Side-chain swaps in a minibinder against a pyridoxamine 5'-phosphate oxidase domain protein

The surface the binder covers is a patch of aromatic rings and prolines with a polar rim. It belongs to the target, a pyridoxamine 5'-phosphate oxidase N-terminal domain-containing protein from the Terrabacteria group. All the complexes here are computed models, so every binding outcome is predicted rather than measured.

Target sequence: MNIMKLSDSARQLIGSDPATLVTINRDGSPQVSLVWVTVQSRADGGDELVTAHLQEHQKIRNIRRDPRVAVTIASTDRSGPQTPYLSIRGTARVEEGGAPELLDEIATTIFGPGTGFPPPDAPPGYLTRITIEKVGGVGPWAA

Starting binder sequence: GEREVELPDGDIVIYRIEDNEAHVGVRSDDGDHVVHEYLKKSKRLFVFVFDSNSKPVYLVTIDLSGDEPKVEIKNFQ

Computed backbone of the complex, before any changes:
């Protein structure tokens, strides 16, 4: 298995934009949702994607049953004939806890301090960590 | 069913709760989009609204614990 490290351009796209996350329902159909995704460094020198939720959604149950996921983020750059987009295929795993801390960091980065989110009574929630298996799409991050 | 929140700029946040899960969208002429989190125990829905350039515009908080929704809108422009 190759160590996957994202390019600087991919990291810049992932930071502030919501991503589309695709998980697999029990019947094999896709479930699609918008999520905030961050990039975190792995101990092996590679990168992984991390998203957080305060409640157990269908996507969490889906990942526990079938860990295959896809993530896409479209660029707002309209200067060329095609809109660039990042496409990631990966395998996800769910950890309990840590969601309020990560969501606070994300919300503060995007909206600034004082949003009131997450509230002090937020549950520990769930972190979903995505091992990156393939990076593609249209743009400088595509091979 | 579906419920609506009209934002100060005329955009509409559309939401519904099914099986303790929130489904949220935005109707916008300008390509706005949303991300949300729902706290099912306290029945509070947080909707983060972004413009077409992915800049934050609003945080909409919807408290569904009472008989009628209570809505608070924070503007970040």
């Amino acid at each position: 298995m190759n160590i996957m490290k994202l390019s600087d351009s991919a990291r810049q796209l992932i930071g502030s934009d919501p991503a589309t996350l695709v998980t697999i329902n029990r019947d094999g159909s896709p479930q699609v949702s918008l999520v905030w995704v961050t990039v975190q460094s792995r101990a092996d020198g590679g990168d992984e994607l991390v998203t957080a939720h305060l409640q157990e959604h269908q996507k969490i149950r889906n990942i526990r049953r079938d860990p295959r996921v896809a993530v896409t983020i479209a660029s707002t750059d309209r200067s060329g004939p095609q809109t660039p987009y990042l496409s990631i295929r990966g395998t996800a795993r769910v950890e309990e806890g840590g969601a309020p801390e990560l969501l606070d960091e994300i919300a503060t980065t995007i909206f600034g301090p004082g949003t009131g989110f997450p509230p002090p009574d937020a549950p520990p929630g769930y972190l979903t960590r995505i091992t990156i298996e393939k990076v593609g799409g249209v743009g400088p991050w595509a091979a | 069913g579906e419920r609506e929140v009209e934002l100060p700029d005329g955009d509409i946040v559309i939401y519904r709760i099914e099986d303790n899960e929130a489904h949220v969208g935005v109707r916008s002429d300008d390509g706005d989009h949303v991300v949300h989190e729902y706290l099912k125990k306290s029945k509070r829905l947080f909707v983060f609204v972004f413009d077409s350039n992915s800049k934050p515009v609003y945080l909409v908080t919807i408290d569904l614990s009472g008989d009628e929704p209570k809505v608070e809108i924070k503007n970040f422009q």

The binder lays a sheet across this patch, with its fourth and fifth strands covering the target's Pro18, Trp36, Phe111, Phe117 and Pro119. Each swap is made in the best binder so far, the working design, and judged against it.

1. The first design has tyrosine in place of Phe50, a fifth-strand residue resting against the target's Pro18, Trp36, Ile110 and Phe111. It is a far better predicted binder and becomes the working design. The ring keeps most of its packing, and a new hydrogen bond from its hydroxyl to target Trp36 probably explains the gain.

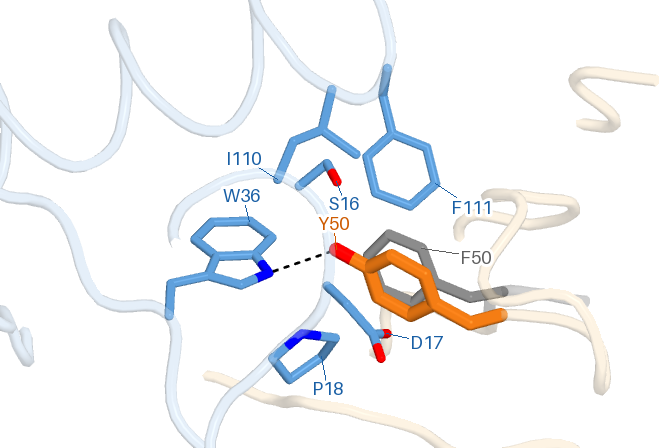
Tyrosine (orange) in place of Phe50 (gray), with target Pro18, Trp36, Ile110 and Phe111 in blue. Throughout, dashed lines are the polar contacts of just the one model drawn; some don't hold up in repeat predictions, and the text doesn't count them.

2. Next comes tyrosine in place of Ser54, a loop residue hydrogen-bonded to target Asp17. Predicted binding is about the same, so serine stays. The tyrosine touches the target's Asp17, Pro18 and Thr76, but the hydrogen bond goes and binder His33 loses packing, which may cancel any benefit.

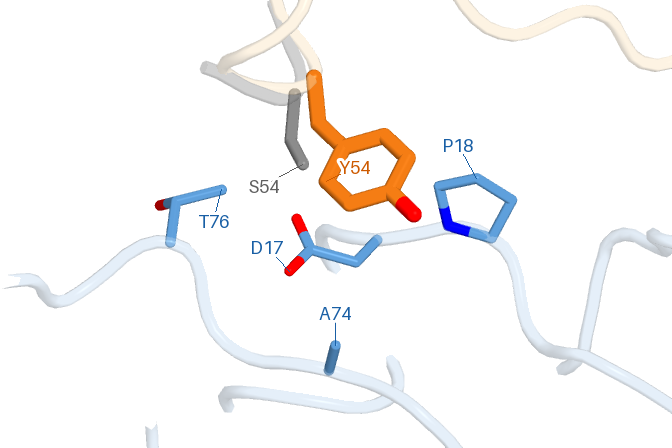
Tyrosine in place of Ser54, beside target Asp17, Pro18 and Thr76.

3. Arginine goes in place of Glu37, which reaches from the fourth strand to hydrogen-bond with the target's His53 and Leu54 backbone. The result is a far poorer predicted binder. Arginine retains only a contact with target Phe117, and binder Glu21 loses its salt bridge to target Arg61. The site likely needs a hydrogen-bond acceptor, which an arginine side chain cannot supply.

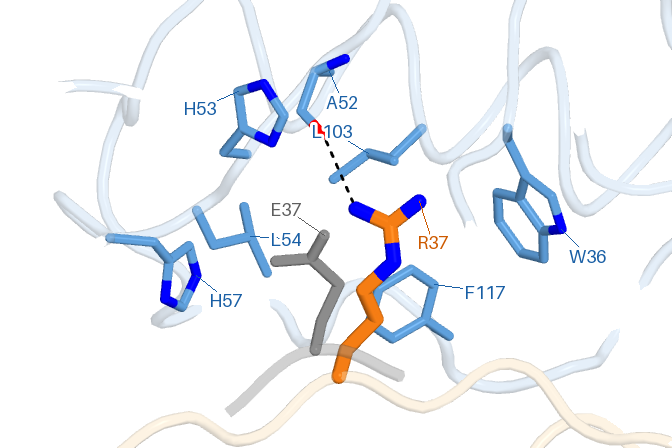
Arginine in place of Glu37, near target His53, Leu54 and Phe117.

4. Lysine in place of Phe46 changes a fifth-strand residue lying on the target's Phe117 and Pro119. This is a much poorer predicted binder, and it has no reliable placement on the target. A flexible, charged chain is presumably a bad match for those two nonpolar rings.

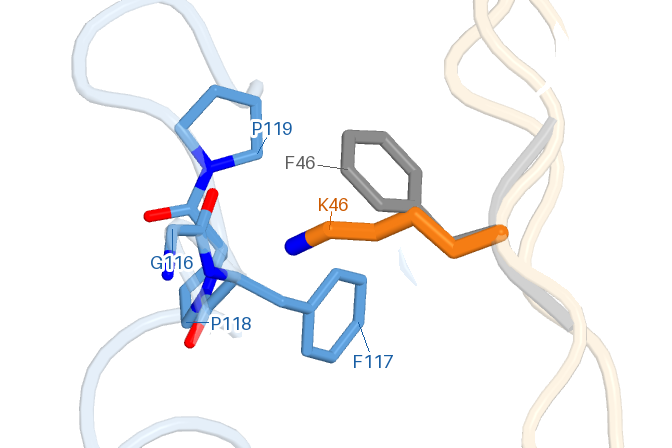
Lysine in place of Phe46, laid onto the earlier design's pose near target Phe117 and Pro119.

5. On the fourth strand, tyrosine stands in place of His33, which hydrogen-bonds to target Asp17 and touches target Pro18 and Leu34. The design is a poorer predicted binder. Tyrosine keeps the packing but not the hydrogen bond, a plausible cause, and binder Val35 also slips off target Leu34.

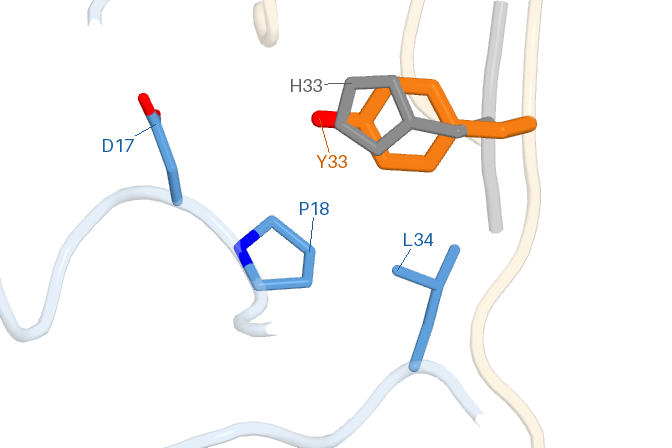
Tyrosine in place of His33, with target Asp17, Pro18 and Leu34.

6. Tryptophan in place of Phe46 alters the ring over the target's Phe117 and Pro119. This one is a better predicted binder and is carried forward. The indole has the same partners and may cover them more fully. New contacts with target Gln55, from binder Leu39 and the backbone of binder Tyr38 and Lys40, could also help.

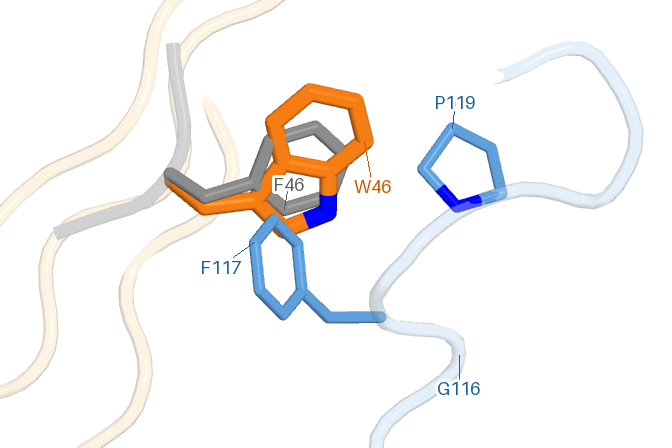
Tryptophan in place of Phe46, with target Gly116, Phe117 and Pro119.

7. Aspartate is tried in place of Leu39, a fourth-strand residue touching the target's Leu54, Gln55, Pro119 and Pro123. The prediction hardly moves, and leucine is kept. Aspartate reaches only Pro123, and the backbone bonds to Gln55 disappear. New packing of binder Glu21 on target His57 and binder Glu37 on target Leu103 may compensate.

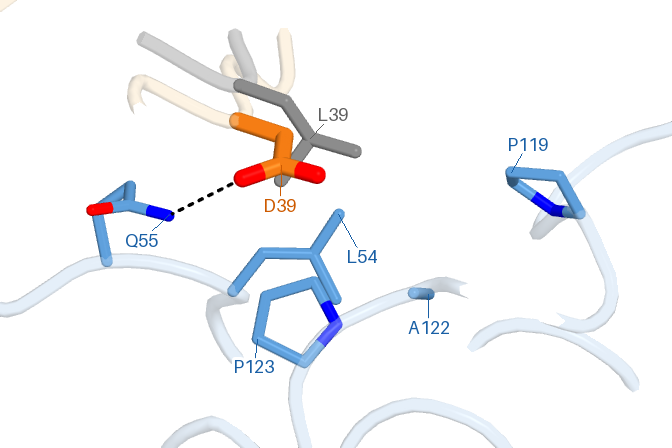
Aspartate in place of Leu39, near target Leu54, Gln55, Pro119 and Pro123.

8. This design has leucine in place of Phe48, which sits on the fifth strand among the target's Trp36, Phe111 and Phe117. It is a far poorer predicted binder, with no dependable bound arrangement. Leucine is hydrophobic too, so this aromatic cluster seems to need the size or flat face of a ring.

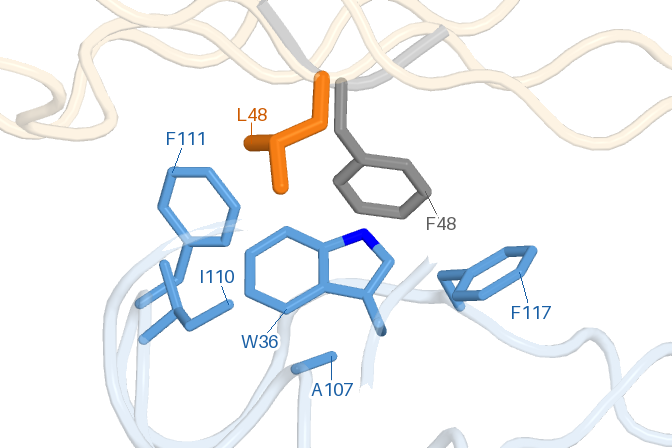
Leucine in place of Phe48, with target Trp36, Phe111 and Phe117.

9. Valine goes in place of Trp46, the partner of target Phe117 and Pro119. A much poorer predicted binder results, and its position on the target is uncertain. Valine suits a strand but is probably too short to cover both rings.

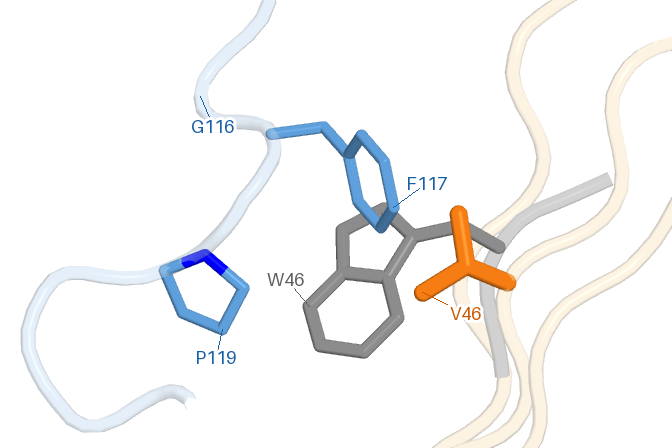
Valine in place of Trp46, near target Phe117 and Pro119.

10. Alanine in place of Val34 changes a fourth-strand residue that only grazes target Leu34. It gives a better predicted binder, which becomes the working design. Alanine is just as peripheral. Elsewhere, binder Glu21 meets target His57 and binder Tyr38 loses its backbone bond to target Gln55, but these shifts do not clearly explain the gain.

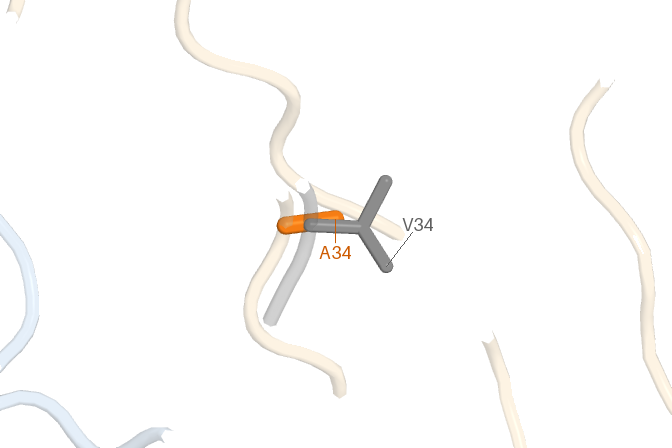
Alanine in place of Val34, with no target residue close enough to draw.

11. On the sixth strand, phenylalanine goes in place of Tyr58, which just brushes target Phe111. The two designs are comparable predicted binders, so tyrosine remains. The contact stays marginal, and the hydroxyl appears dispensable.

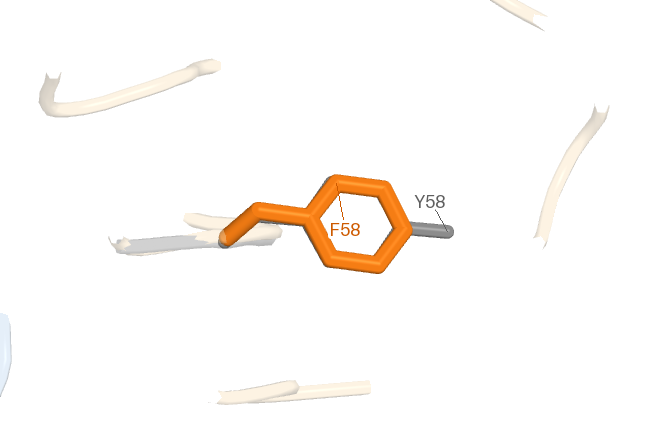
Phenylalanine in place of Tyr58, with no target residue in drawing range.

12. Arginine in place of Lys74 changes a seventh-strand side chain hydrogen-bonded to the backbone of target Gly114. Predicted binding is essentially unchanged, and lysine stays. Arginine makes the same bond, suggesting that either donor serves.

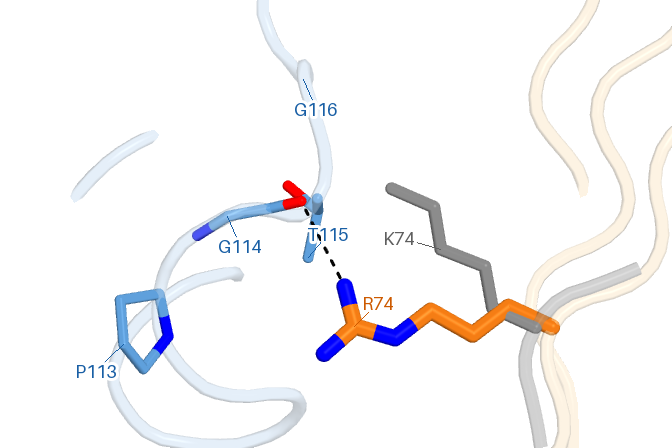
Arginine in place of Lys74, beside target Gly114 and Thr115.

13. Leucine is put in place of Tyr58, at the fringe of target Phe111. This design is a poorer predicted binder. Leucine makes the same faint contact, so the interface offers no explanation. Since phenylalanine is tolerated, a ring here may support the binder's own sheet.

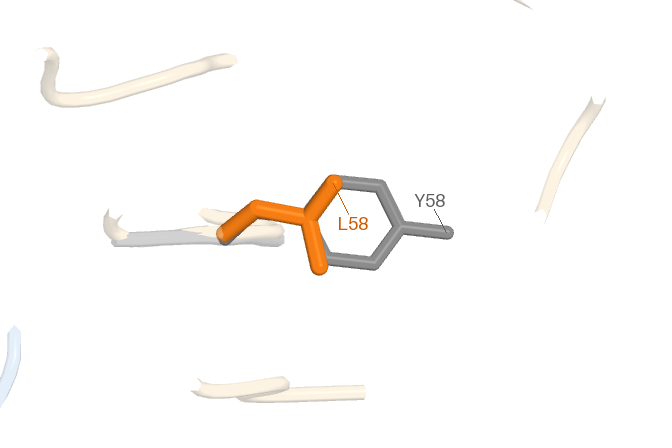
Leucine in place of Tyr58, with no target residue near enough to show.

14. Phenylalanine goes in place of His33, which touches the target's Asp17, Pro18 and Leu34 and hydrogen-bonds to the aspartate. The swap yields a poorer predicted binder. Like tyrosine, it keeps Pro18 and Leu34 but gives up Asp17, strengthening the case that histidine's polar contact matters.

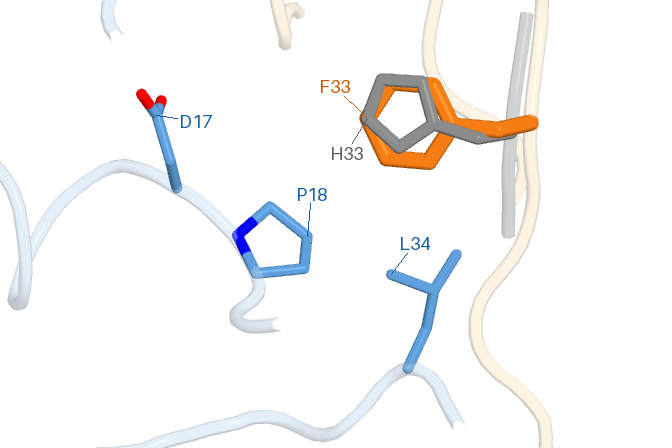
Phenylalanine in place of His33, with target Asp17, Pro18 and Leu34.

15. With isoleucine in place of Trp46, over target Phe117 and Pro119, the design is a far poorer predicted binder. Isoleucine still touches both, although binder His33 loses packing on target Asp17 and binder Leu39 on target Gln55. Simply reaching the two rings appears insufficient, and a broad aromatic face is likely what counts.

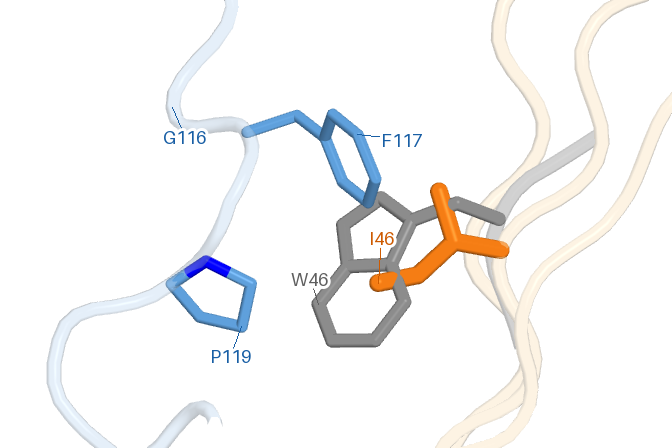
Isoleucine in place of Trp46, with target Phe117 and Pro119.

16. Alanine stands in place of Ser52, a loop residue skimming the target's Thr76 and Arg78. It is neither a better nor a poorer predicted binder, and serine is retained. Alanine grazes only Thr76, so the hydroxyl probably contributes little.

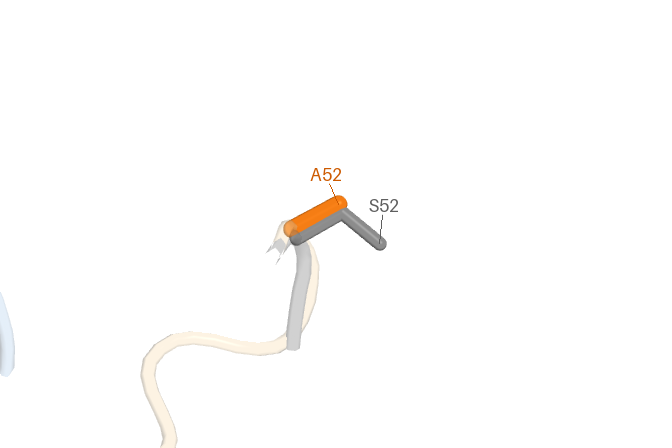
Alanine in place of Ser52, with no target residue close enough to appear.

17. Arginine in place of Phe48 changes the residue facing the target's Trp36, Phe111 and Phe117. The design is a far poorer predicted binder and cannot be placed on the target with confidence. As with leucine, the aromatic ring is lost, and burying a charge probably adds to the cost.

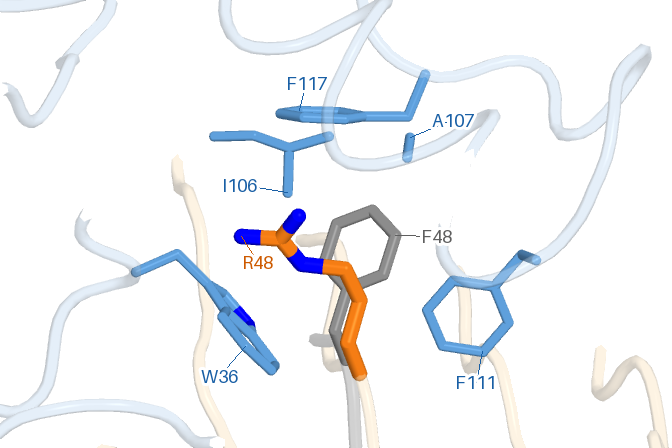
Arginine in place of Phe48, near target Trp36, Phe111 and Phe117.

The best of the series is design 10, with tyrosine in place of Phe50, tryptophan in place of Phe46 and alanine in place of Val34. It is a far better predicted binder than the start, and its interface is modeled with confidence.

Final binder sequence: GEREVELPDGDIVIYRIEDNEAHVGVRSDDGDHAVHEYLKKSKRLWVFVYDSNSKPVYLVTIDLSGDEPKVEIKNFQ

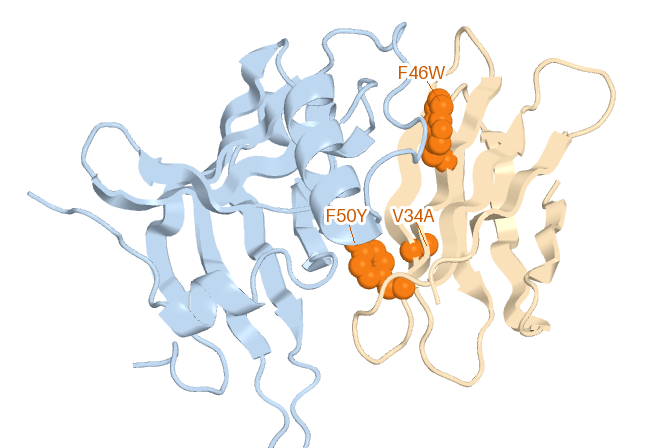
The whole final complex, with the target pale blue, the binder pale orange and the side chains that differ from the start as orange spheres.

Against this target, the predictions favor a row of aromatics on the binder's fifth strand: tryptophan at 46 over target Phe117 and Pro119, phenylalanine at 48 in the aromatic cluster, and tyrosine at 50 to pack and hydrogen-bond with target Trp36. On the fourth strand they favor specific polar partners, glutamate at 37 for the target's His53 and Leu54 backbone and histidine at 33 for target Asp17. Alanine at binder position 34 and a ring at 58 are also preferred, for less evident reasons, while 39, 52, 54 and 74 each tolerate the one swap tried. The changes to avoid, by these predictions, are aliphatic or positively charged side chains at 46 and 48, charge reversal at 37, and rings at 33 that give up the hydrogen bond.